# Substitutions in a minibinder against dTDP-4-dehydrorhamnose 3,5-epimerase

The target is a bacterial dTDP-4-dehydrorhamnose 3,5-epimerase.

Target sequence: MSLVVIRSLGLDGVLEILPGRIEDERGFFSETWNERKLAEAGIALHFVQDNHSFSAAKGVLRGLHHQLSPYAQDKLVRVIRGAIFDVAVDIRRGSPTFAQWVAAEVSARKWNQILIPKGFSHGFLTLEPNTEVIYKVTNPYSPAYDRSIRFDDPEIAIAWPLPVAEFQLSGKDAAAPPLGQAELFNFPVEGARL

Starting binder: MPLVLEILIVFIEAVEEGERMLREAIREFREARRSGASEETVAEAEYQVRRARRVLRNHREALRNYIEVNREEIERALAQ

Folding the sequences together gives this model.
């Protein structure tokens, strides 16, 4: 069975995960999540819901999103078609890395995943047309606790890899509050784990 | 141009822009103090210096992490 590779993206608990692939002439097989094996590697998470998005255009931006406690979510994001620039922002007040962000290219070609822990706000920008994203979450969608932060907040200052003129956003995301007016977490996050 | 180099360039430019913004914020803070501006104006200018330092640190860390994670792909793309 192929080995999983896990490496830090530079913020506490934000990880890149590369599941193995077993290849032959027909294609490949990949264990894209195995709860017990990842728990043995120090990632003890129980996902309860899978989400799937399709974005027709390059330059579709979704985020920044998070759910407040007690419905805070860890997220494991992968791409089965296309590519995204995926961003995690530390929004835990009192954290030594508050308002810092990391990003990764997550793509079908790389077959990589990004793990975003509770306490972070999440967003992504599609880098190719017809991009399909699948992500697992540790708490179900709860609209009363769902929150947004504007993608272009000047305190966070995410370096998005496409011109803003090319972006397509929902009305909700385009109208999201800045960091200073958003509802956030306090460090440490209640119920957080890796 | 390969995508890995396109993103690398974006991060390099973000660091360069952050450096320019920090220099400008420092200049404005010094001018506010030298000109005898109000306590509120000086405090705002000082806040902008602190913000610019934090943003630059974040961009430098993003660039460093990107290079570390993608080193082999970058090296292959540059070898062409």
């Amino acid at each position: 069975m192929s080995l999983v590779v896990i490496r830090s993206l530079g913020l506490d608990g934000v990880l890149e995960i590369l599941p193995g692939r077993i290849e032959d002439e027909r294609g490949f097989f990949s264990e894209t999540w195995n709860e017990r094996k990842l728990a043995e590697a120090g990632i003890a998470l129980h996902f309860v819901q899978d989400n799937h998005s399709f974005s027709a255009a390059k330059g579709v931006l979704r985020g920044l999103h998070h759910q407040l406690s007690p419905y805070a979510q860890d997220k494991l994001v992968r791409v089965i078609r296309g590519a995204i620039f995926d961003v995690a922002v530390d929004i835990r007040r009192g954290s030594p890395t508050f308002a810092q962000w990391v990003a990764a290219e997550v793509s079908a070609r790389k077959w990589n995943q990004i793990l975003i822990p509770k306490g972070f706000s999440h967003g992504f920008l599609t880098l190719e047309p017809n991009t399909e994203v699948i992500y697992k979450v540790t708490n179900p969608y709860s609209p009363a606790y769902d929150r947004s932060i504007r993608f272009d907040d000047p305190e966070i200052a995410i370096a998005w890899p496409l011109p803003v003129a090319e972006f397509q956003l929902s009305g909700k995301d385009a109208a999201a509050p800045p960091l200073g007016q958003a509802e956030l977490f306090n460090f440490p996050v209640e119920g957080a784990r890796l | 141009m390969p995508l890995v180099l396109e993103i690398l360039i974006v991060f390099i430019e973000a660091v360069e822009e952050g450096e320019r913004m920090l220099r400008e914020a420092i200049r404005e803070f010094r001018e506010a103090r030298r000109s005898g501006a109000s306590e509120e104006t000086v405090a705002e200018a000082e806040y902008q210096v602190r913000r610019a330092r934090r943003v630059l640190r974040n961009h430098r860390e993003a660039l460093r992490n990107y290079i570390e994670v993608n080193r082999e792909e970058i090296e292959r793309a540059l070898a062409q």

All structures and outcomes here are computed, and none has been checked by experiment.

## Trial 1: N65V

Predicted engagement of the target intensifies with N65V. On the binder's second helix, both Asn65 and Val65 rest against target Leu9, and a nonpolar valine probably suits that leucine better than a polar amide does. This variant becomes the template, the best design so far and the base for further substitutions.

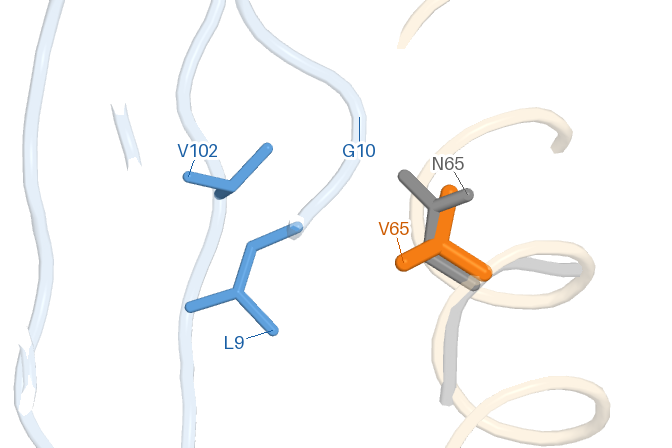
N65V near target Leu9, Gly10 and Val102, with the old side chain gray, the new one orange and target residues blue. In every panel, a dashed line is a polar contact in that particular model; only those that persist from model to model count as bonds in the text.

## Trial 2: I7H, E61S, V69F

With I7H, E61S and V69F, modelled engagement fades. The binder docks differently: His7, on the first helix, meets target Pro163 where Ile7 met Phe85. Val69 only grazed the target around Arg7, whereas Phe69 lies against Ala83, Glu105, Leu127 and Glu128. Position 61 has no lasting contact either way. The effects cannot be separated, and the template stays.

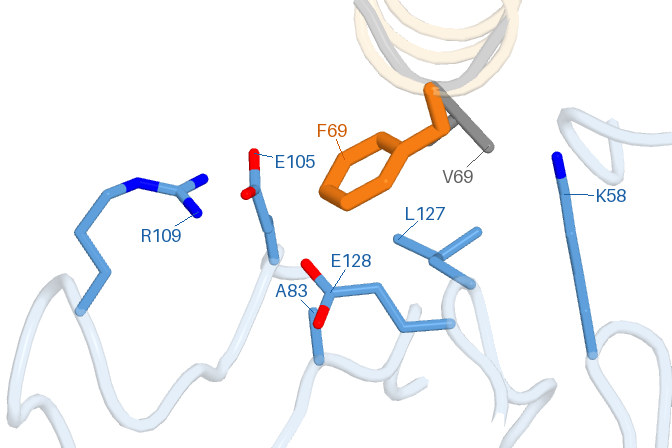
V69F near target Ala83, Glu105, Leu127 and Glu128, with the old binder laid onto the new pose.

## Trial 3: N58Q, H59W, A62N

N58Q, H59W and A62N leave the binder's predicted hold tighter. Gln58 and Asn62, on the second helix, each add a hydrogen bond to the backbone of target Trp101. Trp59 keeps the bond His59 made to the target's Ala157 backbone, but leans on Ala157 instead of Trp101. Amides pairing with an exposed strand backbone could explain the gain, though no substitution is isolated. All three enter the template.

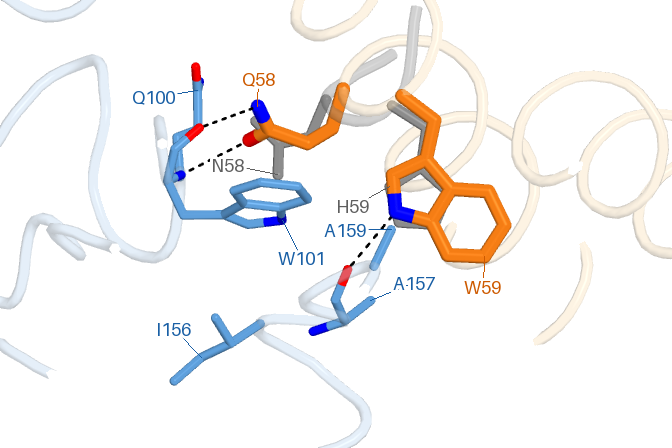
N58Q and H59W beside target Gln100, Trp101 and Ala157.

## Trial 4: V10I

V10I renders the binder less sticky in the prediction. Ile10 touches target Pro161 just as Val10 did, but the binder's neighboring Phe11 loses contact with target Trp101. The extra carbon may nudge the first helix out of a snug fit. The template keeps Val10.

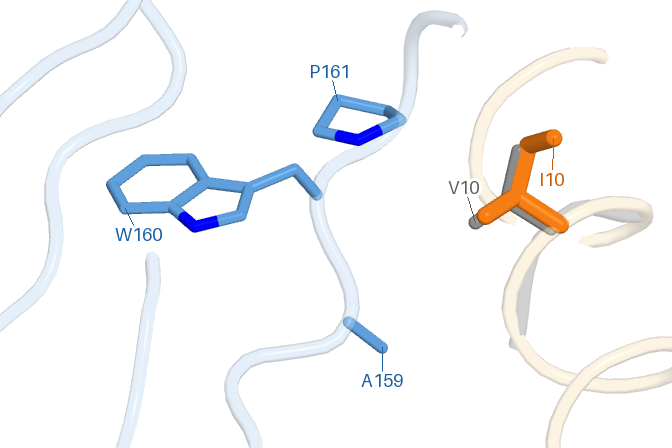
V10I beside target Ala159, Trp160 and Pro161.

## Trial 5: I7N, V10W, W59I

Under I7N, V10W and W59I, predicted affinity drops sharply. In the template, these positions meet target Glu105, Pro161 and Ala157, respectively. The variant cannot be placed reliably, so its contacts are unknown. Crowding by Trp10 would fit the V10I result, but either companion could contribute. None is kept.

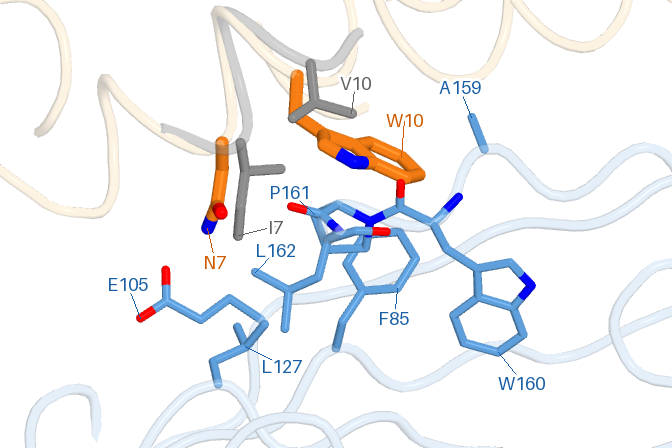
V10W and I7N near target Phe85, Glu105 and Pro161, with the variant laid onto the template's pose.

## Trial 6: L3M, W59M, N62I

Given L3M, W59M and N62I, the binder is expected to bind about as strongly as the template. It sits differently, with position 3 moving from target Glu105 and Leu127 to Glu128 and Pro129. Met59 and Ile62 trade backbone hydrogen bonds for contact with target Phe85 and Ala103. Nonpolar packing may offset the lost bonds, and the template is unchanged.

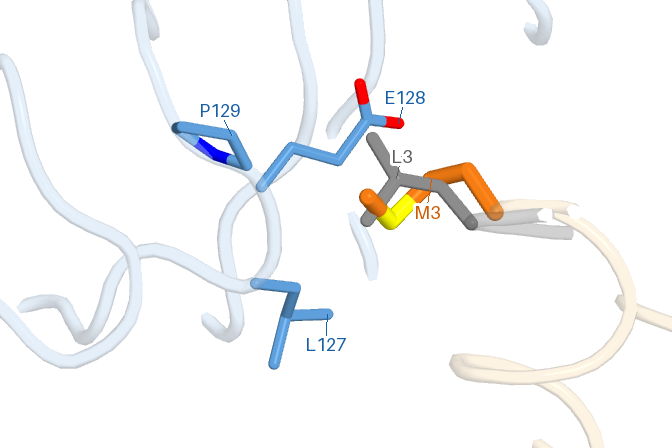
L3M near target Leu127, Glu128 and Pro129, with the old binder laid onto the new pose.

## Trial 7: F11M, R54A, E73R

Computed engagement wanes steeply with F11M, R54A and E73R, and no dependable pose emerges. The substitutions remove an aromatic ring that lay against target Phe85 and Trp101, along with the salt bridges from Arg54 to target Glu155 and from Glu73 to target Arg109. Any of these losses could matter, and Arg73 might also repel Arg109. The template stands.

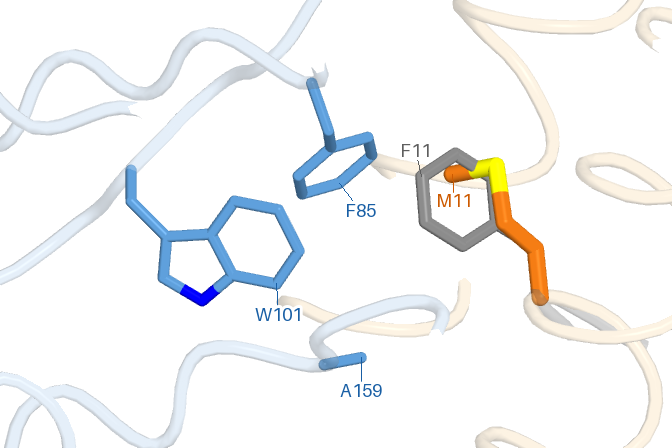
F11M near target Phe85, Trp101 and Ala159, with the variant superposed on the template's pose.

## Trial 8: W59H

The W59H variant's engagement is predicted to fade. Trp59 rests on target Ala157 and bonds to its backbone, while His59 here only brushes Trp101, Ala157 and Ala159. Histidine makes that bond in the starting binder, so its fit seems to depend on the surrounding residues. The substitution is not adopted.

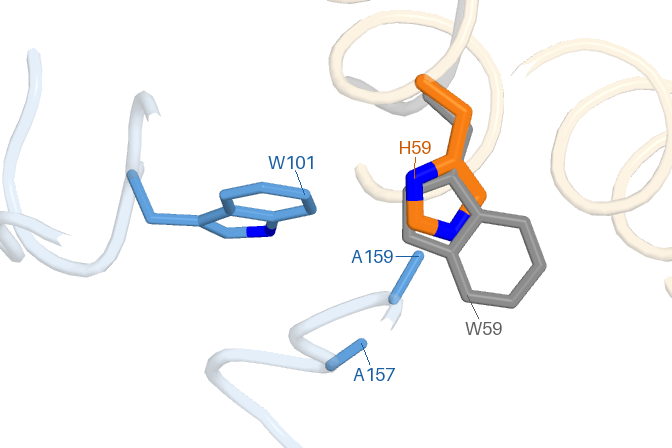
W59H beside target Trp101, Ala157 and Ala159.

## Trial 9: F11Y, Y47L, N62L

F11Y, Y47L and N62L leave the modelled hold far looser, with no trustworthy placement. Leucine side chains cannot make the hydrogen bonds that Tyr47 offers target Glu155 and Asn62 offers the target's Trp101 backbone. Tyr11 may also push a hydroxyl into the nonpolar patch at target Phe85. The cause remains unresolved, and the template stays.

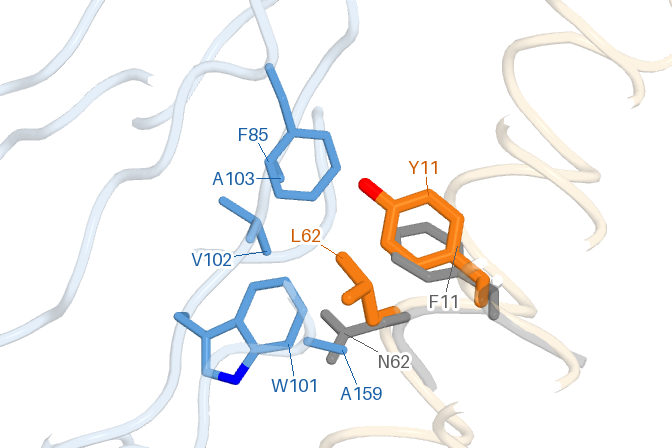
N62L and F11Y near target Phe85, Trp101 and Val102, with the variant laid onto the template's pose.

## Trial 10: F11W, N62F, V69Y

In the prediction, F11W, N62F and V69Y make the binder much less sticky. Trp11 keeps target Phe85 but exchanges Trp101 for Pro161. Phe62 loses the bond to target Trp101, and Tyr69 leaves target Arg7 and Leu9 for Lys110. The pose changes, perhaps because the original one cannot house three larger side chains. None is carried forward.

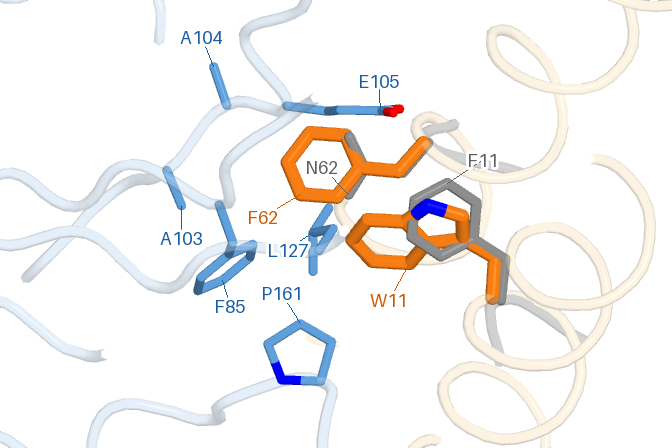
F11W and N62F near target Phe85, Ala103 and Pro161, with the old binder laid onto the new pose.

## Trial 11: I7L

Under I7L, computed affinity holds about steady. Leu7 retains the contact with target Glu105 and also reaches Pro161, while binder Trp59 picks up target Trp101. These added contacts bring no clear benefit, so the template is unchanged.

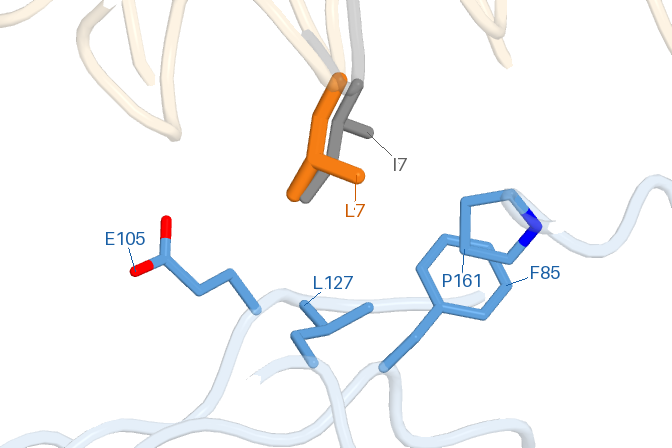
I7L among target Phe85, Glu105, Leu127 and Pro161.

## Trial 12: R51G, R54K, N62R

With R51G, R54K and N62R, the binder is expected to bind far less strongly, and its position is uncertain. In the template, Arg51 and Arg54 grip the target loop at Pro154 and Glu155. Glycine removes one side chain and may destabilize the helix, while lysine offers fewer hydrogen bonds. Arg62 may be too long to replace Asn62 at target Trp101. All three are dropped.

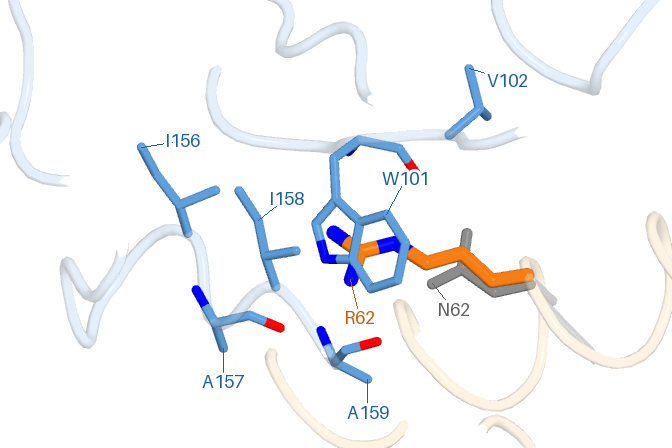
N62R near target Trp101, Val102 and Ala157, with the variant superposed on the template's pose.

## Trial 13: R51Y

Predicted engagement persists almost unchanged with R51Y. Like arginine, Tyr51 lies against target Pro154 and hydrogen bonds to its backbone. This suggests that reach and a donor group matter more here than positive charge. The template keeps Arg51.

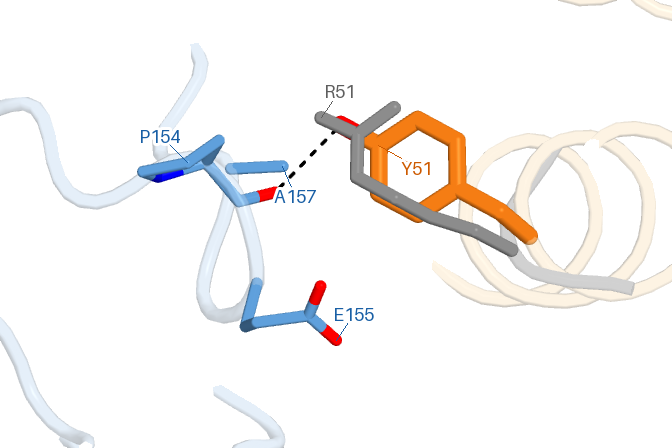
R51Y beside target Pro154, Glu155 and Ala157.

## Trial 14: Q58H

The Q58H variant's modelled engagement remains roughly steady. His58 gives up the bond to the target's Trp101 backbone and forms one with Gln100, while binder Trp59 gains contact with target Trp101. The exchange appears about even, and the template stays.

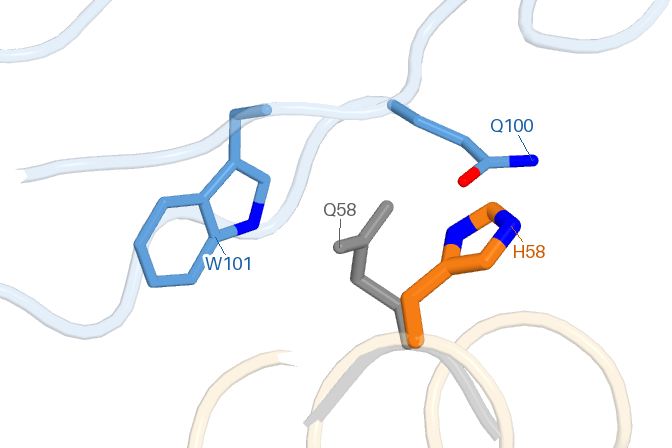
Q58H beside target Gln100 and Trp101.

## Trial 15: M21R, W59R, N62Q

M21R, W59R and N62Q leave the predicted hold much looser. Gln62 preserves the backbone bond to target Trp101, but Arg59 loses the bond to target Ala157 and scarcely reaches it. Position 21 makes no stable target contact before or after, though a charge there could disturb the binder's own fold. No single cause is established, and none is kept.

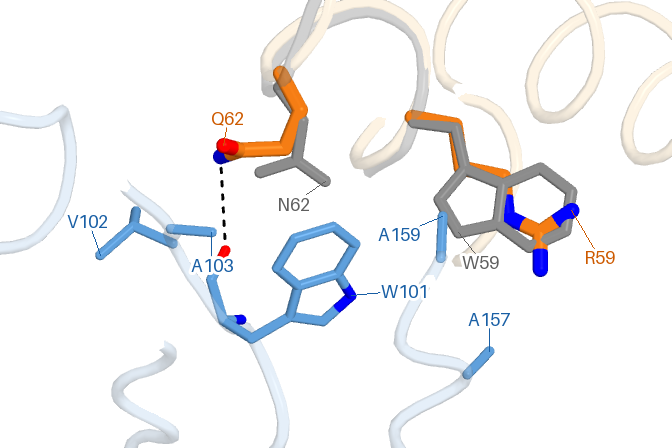
N62Q and W59R beside target Trp101, Val102 and Ala157.

## Trial 16: V10F, N62I, V69F

V10F, N62I and V69F render the modelled binder far less sticky. Phe10 spreads from target Pro161 onto Ala159 and Trp160, and Phe69 touches target Arg7, Leu9 and Glu16. However, the hydrogen bonds from positions 62 and 69 vanish, and binder Phe11 loses target Trp101, as with V10I. Broader nonpolar contact apparently fails to compensate, so the template stands.

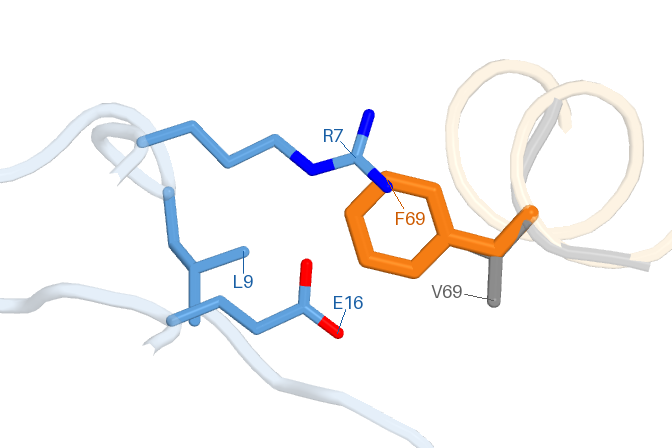
V69F near target Arg7, Leu9 and Glu16, with the old binder laid onto the new pose.

## Trial 17: I7L, Q58N, W59H

Under I7L, Q58N and W59H, predicted affinity goes up. Leu7 reaches target Phe85 and Pro161 as well as Glu105. The shorter Asn58 still bonds to the target's Trp101 backbone, and His59 lies against Trp101 while bonding to the Ala157 backbone.

Alone, I7L is neutral and W59H is unfavorable. Asn58 may let the histidine settle into place, but Q58N is never tested separately, so the gain belongs to the combination. All three enter the template.

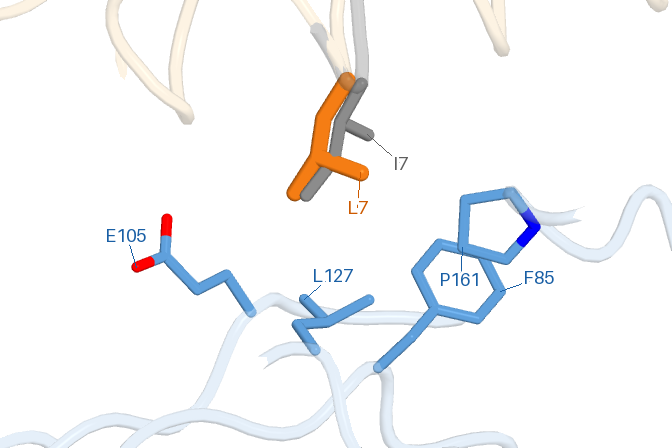
I7L beside target Phe85, Glu105, Leu127 and Pro161.

## The resulting design: I7L, A62N, N65V

The trial 17 variant is the best overall, with much stronger predicted binding than the start. Positions 58 and 59 are back to their starting residues, leaving I7L, A62N and N65V as the net differences.

Final binder: MPLVLELLIVFIEAVEEGERMLREAIREFREARRSGASEETVAEAEYQVRRARRVLRNHRENLRVYIEVNREEIERALAQ

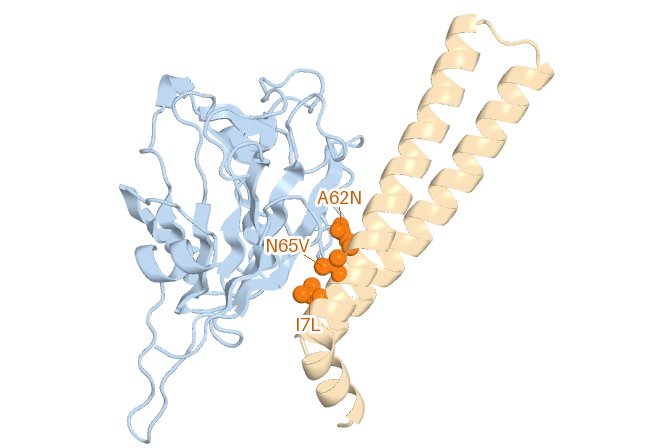
The final complex, with the target pale blue, the binder pale orange and the side chains that differ from the start as orange spheres.

## What this target wants from a binder

On the binder's first helix, the predictions favor nonpolar side chains of matched size: Leu7, Val10 and Phe11 over the target patch formed by Phe85, Trp101 and Pro161. Position 7 accepts isoleucine too, but even that is disfavored at position 10.

On the second helix, they favor hydrogen bonds to the target's backbone, from Asn58 and Asn62 to Trp101 and from His59 to Ala157. These positions are best chosen together, since tryptophan outperforms histidine at 59 alongside Gln58. Valine is preferred to asparagine at 65, facing target Leu9.

Polar contacts flank this center. Binder Tyr47 and Arg54 engage target Glu155, arginine or tyrosine at 51 bonds to target Pro154, and binder Glu73 pairs with target Arg109 and Lys110.

The predictions discourage bulky aromatics at binder positions 10, 62 and 69, arginine at 59 or 62, and removal of the salt bridges. Those warnings come from combined substitutions, so they are less certain for any one position.